The target is a PucR family transcriptional regulator from Actinomycetes, possibly a single domain of it: MSPSKDLLRTAEVFLDAGGVASIAAAHLHVHRTTLYYRLSRITETTGLDLQDGLDRLTLHLAIKAAKVCGYL

The starting binder is a nanobody, numbered sequentially along its chain: EVQLQESGGGLVQAGGSLRLSCAASGRTSSISNMGWFRQAPGKEREFVAEIEFSGDSTYYADSVKGRFTISRDNAKNTVYLQMNSLKPEDTAVYYCAAQPGRNILKFYWGQGTQVTVSS

This is the structural model for those sequences.
Amino acid sequence: MSPSKDLLRTAEVFLDAGGVASIAAAHLHVHRTTLYYRLSRITETTGLDLQDGLDRLTLHLAIKAAKVCGYL
Amino acid sequence: EVQLQESGGGLVQAGGSLRLSCAASGRTSSISNMGWFRQAPGKEREFVAEIEFSGDSTYYADSVKGRFTISRDNAKNTVYLQMNSLKPEDTAVYYCAAQPGRNILKFYWGQGTQVTVSS
Repeated sequence: MSPSKDLLRTAEVFLDAGGVASIAAAHLHVHRTTLYYRLSRITETTGLDLQDGLDRLTLHLAIKAAKVCGYL
Repeated sequence: EVQLQESGGGLVQAGGSLRLSCAASGRTSSISNMGWFRQAPGKEREFVAEIEFSGDSTYYADSVKGRFTISRDNAKNTVYLQMNSLKPEDTAVYYCAAQPGRNILKFYWGQGTQVTVSS
């Protein structure tokens, strides 16, 4: 199952913030626990571990590429 | 290895109150915070309230601030959600959630308890 556009936006904001949850939550105007829940959904959907640097890079690149190609 | 069991849900008229309980069992010493989410039909599960076990800091969704209070009983590994001034839009399945301290993307979930607020 593919993540929703809202989940992917959450992931992008988190990854653009260098994986700093407090910065990402502030940008999204949500509590950090909401952010963690959404990130856990992304992990479940993609199988990527967002605490692992290479998995973060994989997802971050995929999101940016999808935006360039018009899928987001 | 944490099991969560909710109780206290039910049917209540608008303006009324309910108190939800969540008892944690298993490896409860690893839990760093507990809280509540809720899910209405056709909606994504949303954050309601959280209490951190270090310092007992509490956090609430804007939609429930001033009406809901989260608290805990350390002796019983139990967390409570006091819901006052209930509105029909509070109708949802309420889920207890717990997070371990070292894996912040791991959530343990209860089975959920239905809260229905009639007008």

The site is a largely helical patch around the target's His31, Thr33, Tyr36 and Tyr37, which the nanobody meets with framework, CDR2 and CDR3 side chains. Every structure and binding outcome here is computed, and none is measured.

Is E52R/I104L a gain or a loss for binding?

Prediction: seemingly a gain. In CDR2, Glu52 forms a salt bridge with target Arg32, whereas Arg52 packs against it despite their like charges. In CDR3, leucine rests on target Tyr36 just as isoleucine does. These contacts don't explain the gain, and neither edit can be credited alone. The mutant becomes the parent sequence.

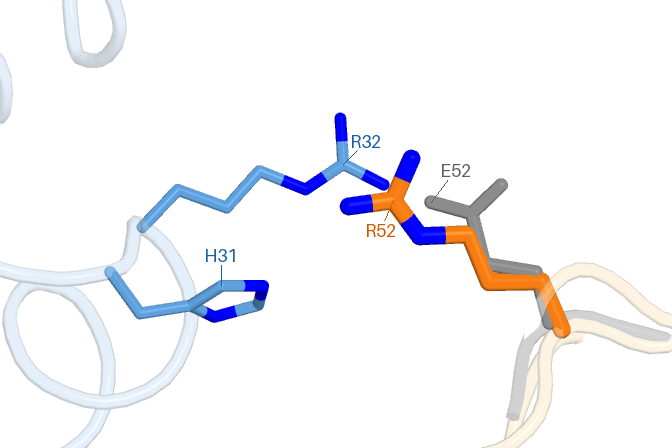
E52R near His31 and Arg32, with the old side chain gray, the new one orange and target residues blue. Throughout, dashed lines are the polar contacts of just the one model drawn; some don't hold up in repeat predictions, and the text doesn't count them.

Does Q99L give the target a stronger partner than the parent sequence?

Prediction: no, a weaker one. Gln99 in CDR3 grazes target Thr33 and Tyr36, while leucine reaches only Thr33. The polar amide may matter more than its light contacts suggest, and it stays.

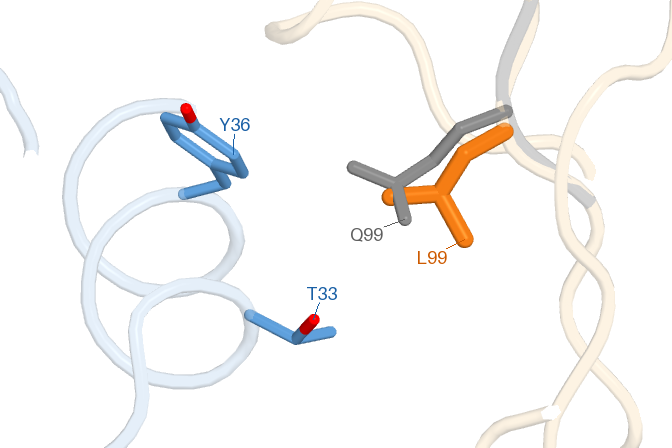
Q99L beside target Thr33 and Tyr36.

Should R52K/N103S go into affinity maturation?

Prediction: no, it seems to undermine binding. Lysine keeps the positive charge but loses arginine's packing on target Arg32. In CDR3, Ser103 makes a hydrogen bond to target Gln51, which Asn103 only brushes, yet that is not enough to carry the pair.

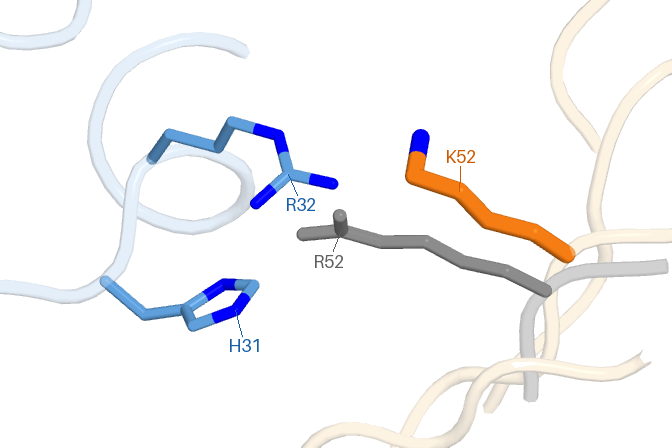
R52K near target His31 and Arg32.

Is Q99S/F107V a stronger binder, a weaker one, or no different?

Prediction: a much weaker binder, with no reliable placement on the target. The parent's Phe107, in CDR3, lies against target Thr33, Tyr36, Tyr37 and Ser40. Valine probably cannot fill that space, though shortening Gln99 may also contribute.

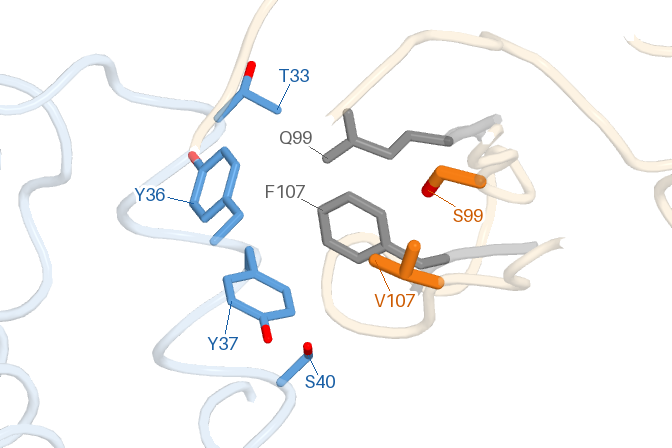
F107V and Q99S with target Thr33, Tyr36, Tyr37 and Ser40.

What does F107Y do to affinity?

Prediction: it lowers it sharply, and the docking becomes uncertain. Tyrosine adds only a hydroxyl to the ring that sits among target Thr33, Tyr36, Tyr37 and Ser40. The likely reading is a close fit with little tolerance for a different shape or polarity.

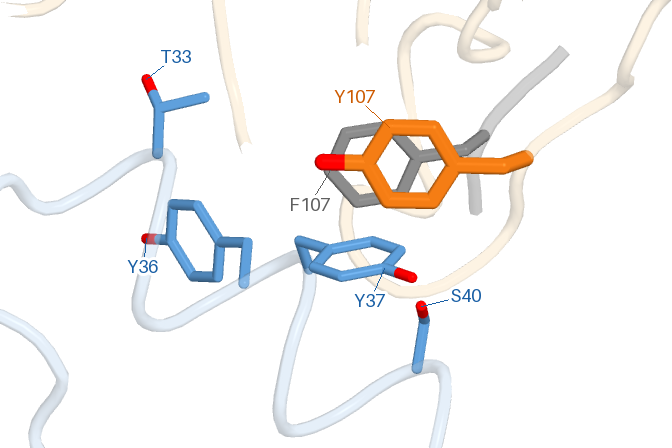
F107Y among target Thr33, Tyr36, Tyr37 and Ser40.

Does N33I count as a gain or a loss?

Prediction: apparently a gain. Neither side chain at this CDR1 position touches the target consistently, but the binder's Glu50, in CDR2, acquires a hydrogen bond to target His31. Isoleucine may act indirectly by settling its neighbors. The edit joins the parent sequence.

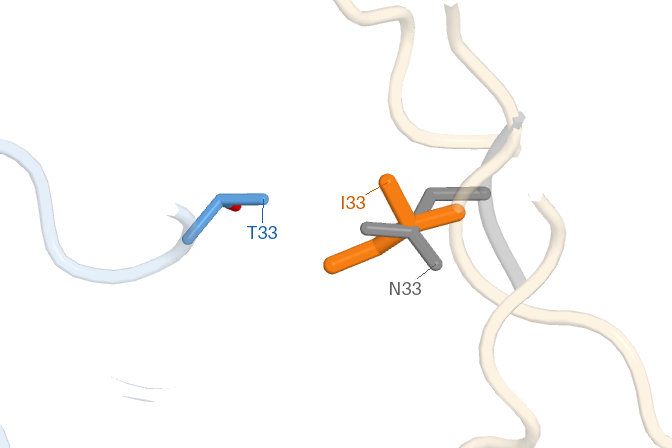
The binder's N33I near target Thr33.

Does R102K/N103A/L105R make a stronger partner?

Prediction: no, a far weaker one, without a dependable bound position. In the current parent's CDR3, Arg102 skims target Gln51, Asn103 hydrogen-bonds to it, and Leu105 nestles against target Tyr36, Leu39 and Leu50. Putting a charge into that greasy patch is a plausible cause, although alanine also removes a hydrogen-bonding group.

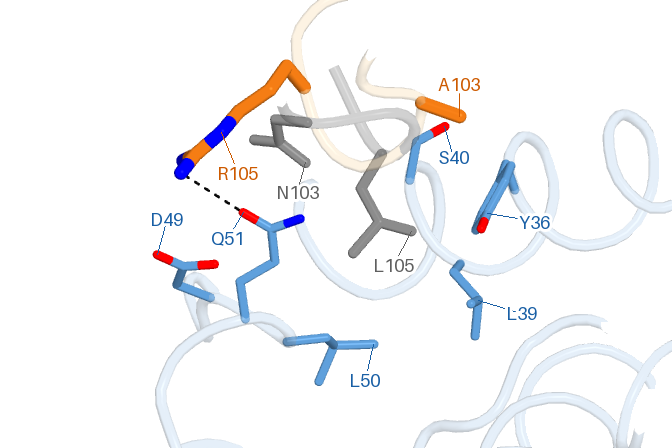
L105R and N103A with target Tyr36, Leu39, Ser40, Asp49, Leu50 and Gln51.

Does M34I belong in affinity maturation?

Prediction: it is optional, as binding seems about the same. Neither residue at this CDR1 position has a lasting target contact. The binder's Asn103 stops packing on target Gln51, at no evident cost. The parent sequence keeps Met34.

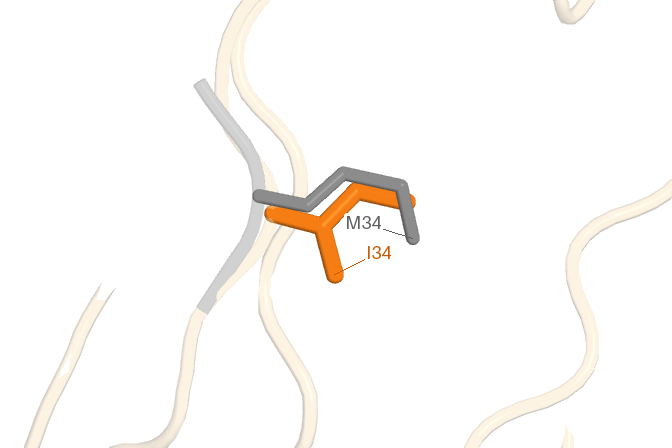
M34I, with no target residue close enough to draw.

Where does S32E/G55D/R102E fall: stronger, weaker or unchanged?

Prediction: a stronger binder. Binder positions 32 in CDR1 and 55 in CDR2 stay clear of the target, and Glu102 only skims target Gln51, as arginine does. All three edits make the nanobody more negative, which might matter at a distance, but the contacts offer no explanation. They enter the parent sequence together.

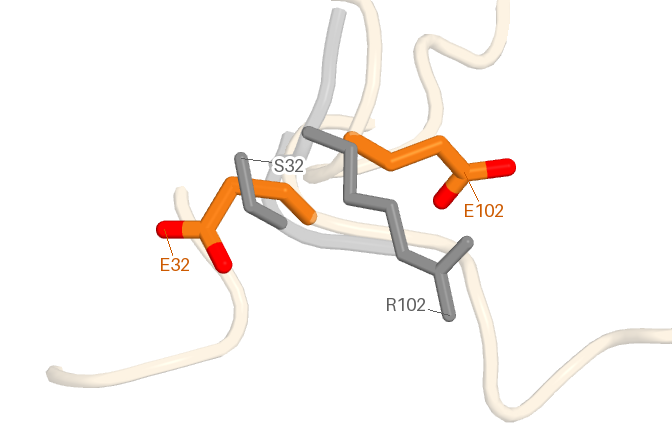
R102E and S32E, with no target residue close enough to draw.

How does D56G/Q99I affect affinity?

Prediction: it lowers it. Position 56 in CDR2 makes no sustained contact either way. Ile99 grazes target Thr33 but loses glutamine's touch on Tyr36. That echoes leucine at this position, though the glycine could share the blame.

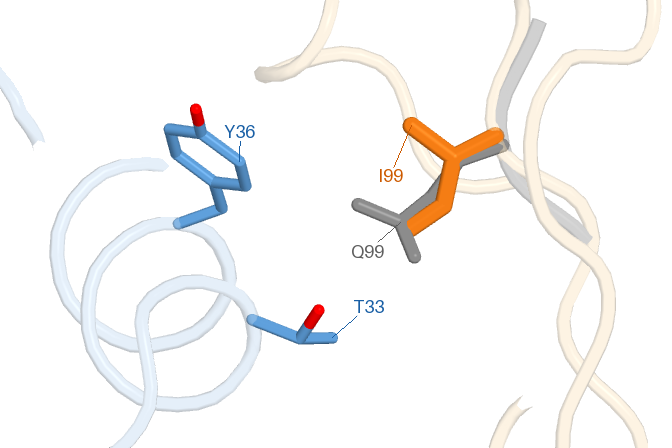
Q99I beside target Thr33 and Tyr36.

Is binding better or worse with E50S/R52Y/L104Y?

Prediction: seemingly far worse. The binder's Glu50 hydrogen-bonds to target His31 and Thr33, while the shorter serine holds only Thr33. Tyr52 packs on target Arg32 without the like charge, Tyr104 keeps the contact with target Tyr36, and the backbone of binder Tyr60 gains a hydrogen bond to His31. Losing glutamate's reach may outweigh all this, but the edits are not separated.

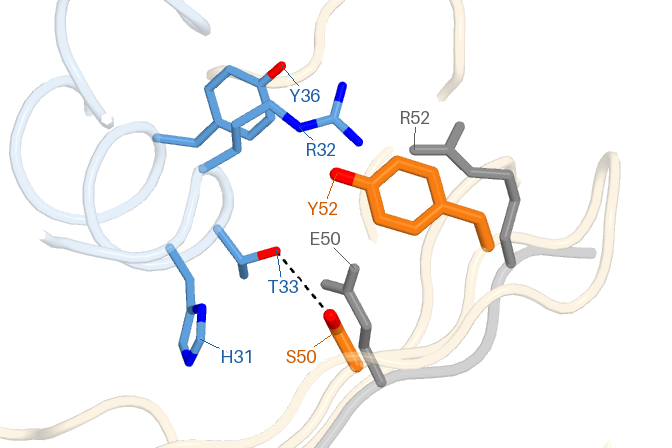
E50S and R52Y with target His31, Arg32, Thr33 and Tyr36.

Would the target find a stronger partner in Q99G?

Prediction: no, a much weaker one that the model cannot place with confidence. Glycine removes the side chain bordering target Thr33 and Tyr36 and frees the backbone. So large an effect from such light contacts suggests that Gln99 helps shape CDR3.

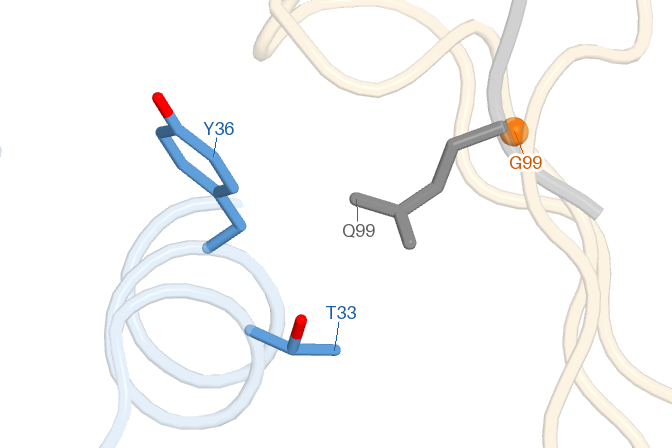
Q99G beside target Thr33 and Tyr36.

Is E50M/Y59A/F107L one to take into affinity maturation?

Prediction: no, it seems to undermine binding severely, leaving no trustworthy docking. Methionine cannot reproduce Glu50's hydrogen bonds to target His31 and Thr33. Alanine removes the CDR2 ring that leans on His31, and leucine replaces the flat ring of Phe107. Any of these could be responsible.

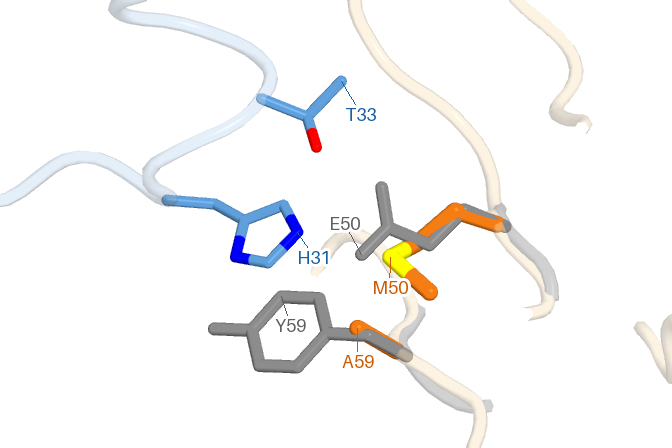
E50M and Y59A near target His31 and Thr33, with the mutant laid onto the earlier design's pose.

Does Q99K sort as stronger, weaker or unchanged?

Prediction: a weaker binder. Lysine packs on target Tyr36 more fully than glutamine does, but gives up the light touch on Thr33. Since smaller, greasier and charged replacements all appear in poorer mutants, glutamine's particular length and neutral amide probably suit this spot.

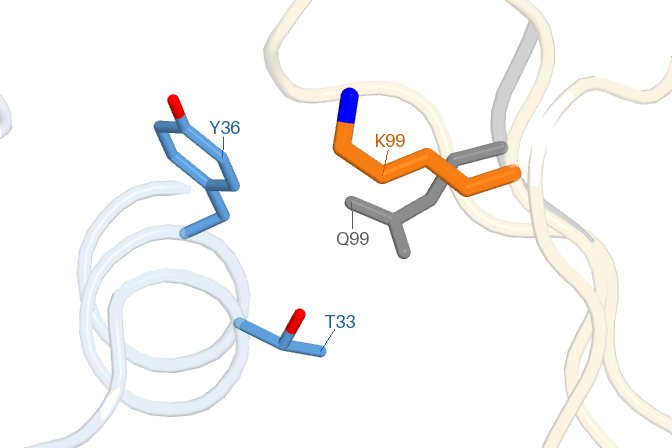
Q99K beside target Thr33 and Tyr36.

What happens to affinity with E50H/Y59R/F107E?

Prediction: it drops steeply, and no convincing complex emerges. The binder loses both the Glu50 carboxylate and the Tyr59 ring at target His31. Glu107 also brings a charge to where phenylalanine meets target Tyr36 and Tyr37, which is likely costly, though the three effects cannot be untangled.

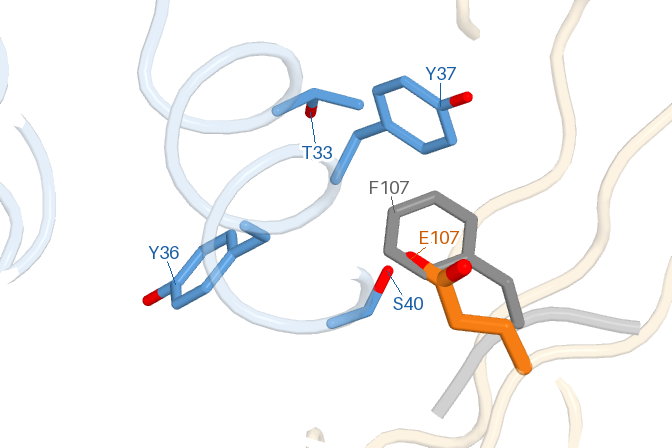
F107E among target Thr33, Tyr36, Tyr37 and Ser40, with the mutant laid onto the earlier design's pose.

Does N103L/L105N come out as a gain or a loss?

Prediction: apparently a large loss. Leu103 only brushes target Gln51, as asparagine does in this parent. Leu105's packing on target Tyr36, Leu39 and Leu50 gives way to Asn105's glancing contacts with Tyr36, Leu39 and Gln51. Binder Gln99 settles onto Tyr36, but a polar residue facing the hydrophobic patch probably costs more.

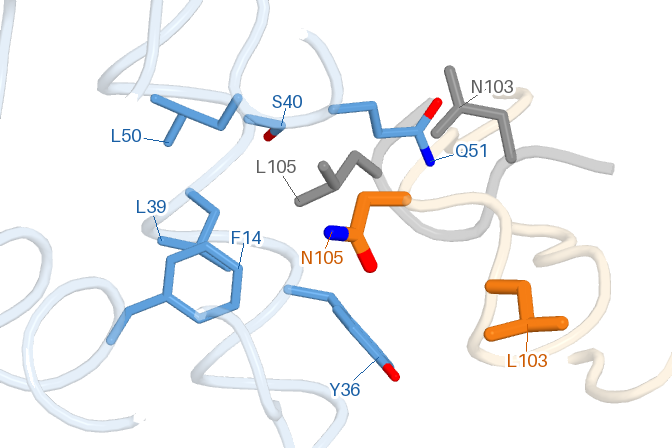
L105N and N103L with target Phe14, Tyr36, Leu39, Ser40, Leu50 and Gln51.

Is Y59I a stronger partner than the parent sequence?

Prediction: no, a far weaker one. Isoleucine still packs on target His31, but the binder's Glu50 loses both its hydrogen bond and its packing there. The tyrosine ring may be what keeps the histidine and glutamate aligned.

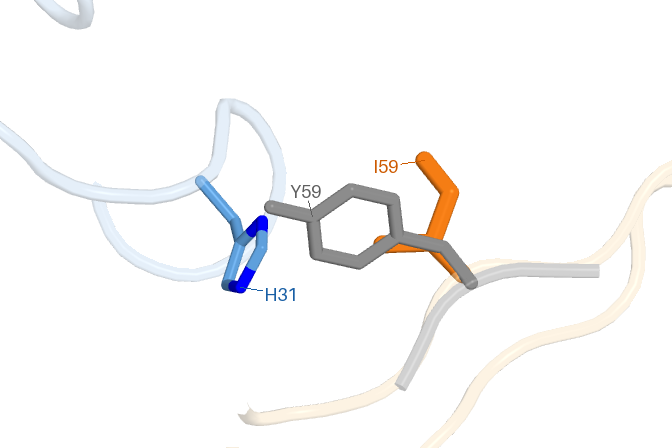
Y59I beside target His31.

Should affinity maturation include L105M?

Prediction: yes, it seems to boost binding. Methionine keeps leucine's packing on target Tyr36, Leu39 and Leu50 and extends it to Gln51. A longer, flexible side chain that remains hydrophobic plausibly fills this patch better. The edit is carried forward.

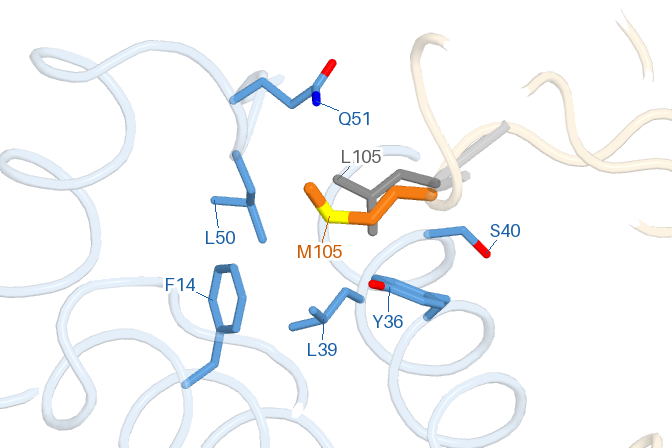
L105M with target Phe14, Tyr36, Leu39, Ser40, Leu50 and Gln51.

The best design overall combines S32E/N33I/E52R/G55D/R102E/I104L/L105M. It is predicted to bind far better than the starting nanobody, with a confidently modelled interface. Its sequence is: EVQLQESGGGLVQAGGSLRLSCAASGRTSSIEIMGWFRQAPGKEREFVAEIRFSDDSTYYADSVKGRFTISRDNAKNTVYLQMNSLKPEDTAVYYCAAQPGENLMKFYWGQGTQVTVSS

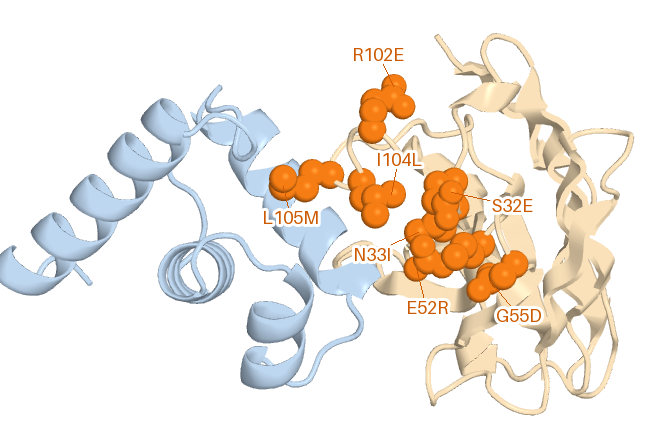
The whole final complex, with the target pale blue, the binder pale orange and side chains that differ from the start as orange spheres.

So what does this target want? The predictions favor an aromatic core, with binder Phe107 against target Thr33, Tyr36, Tyr37 and Ser40. The framework surrounds it, though these residues go untested: binder Phe37, Arg45 and Trp109 meet target Tyr37, and Phe47 covers target His31 and Thr33.

On one side, the predictions favor a long hydrogen-bond acceptor, binder Glu50, reaching target His31 and Thr33, with the Tyr59 ring alongside. On the other, they favor a flexible hydrophobic residue, binder Met105, on target Tyr36, Leu39, Leu50 and Gln51, with binder Leu104 on Tyr36 and Asn103 hydrogen-bonding to Gln51. They also favor keeping Gln99 and adding Ile33 in the binder, although neither makes much direct contact.

The changes to avoid, on this evidence, are replacing Phe107 even with tyrosine, trading away Gln99 or the Tyr59 ring, and probably shortening Glu50 or making position 105 polar or charged. A salt bridge to target Arg32 appears dispensable.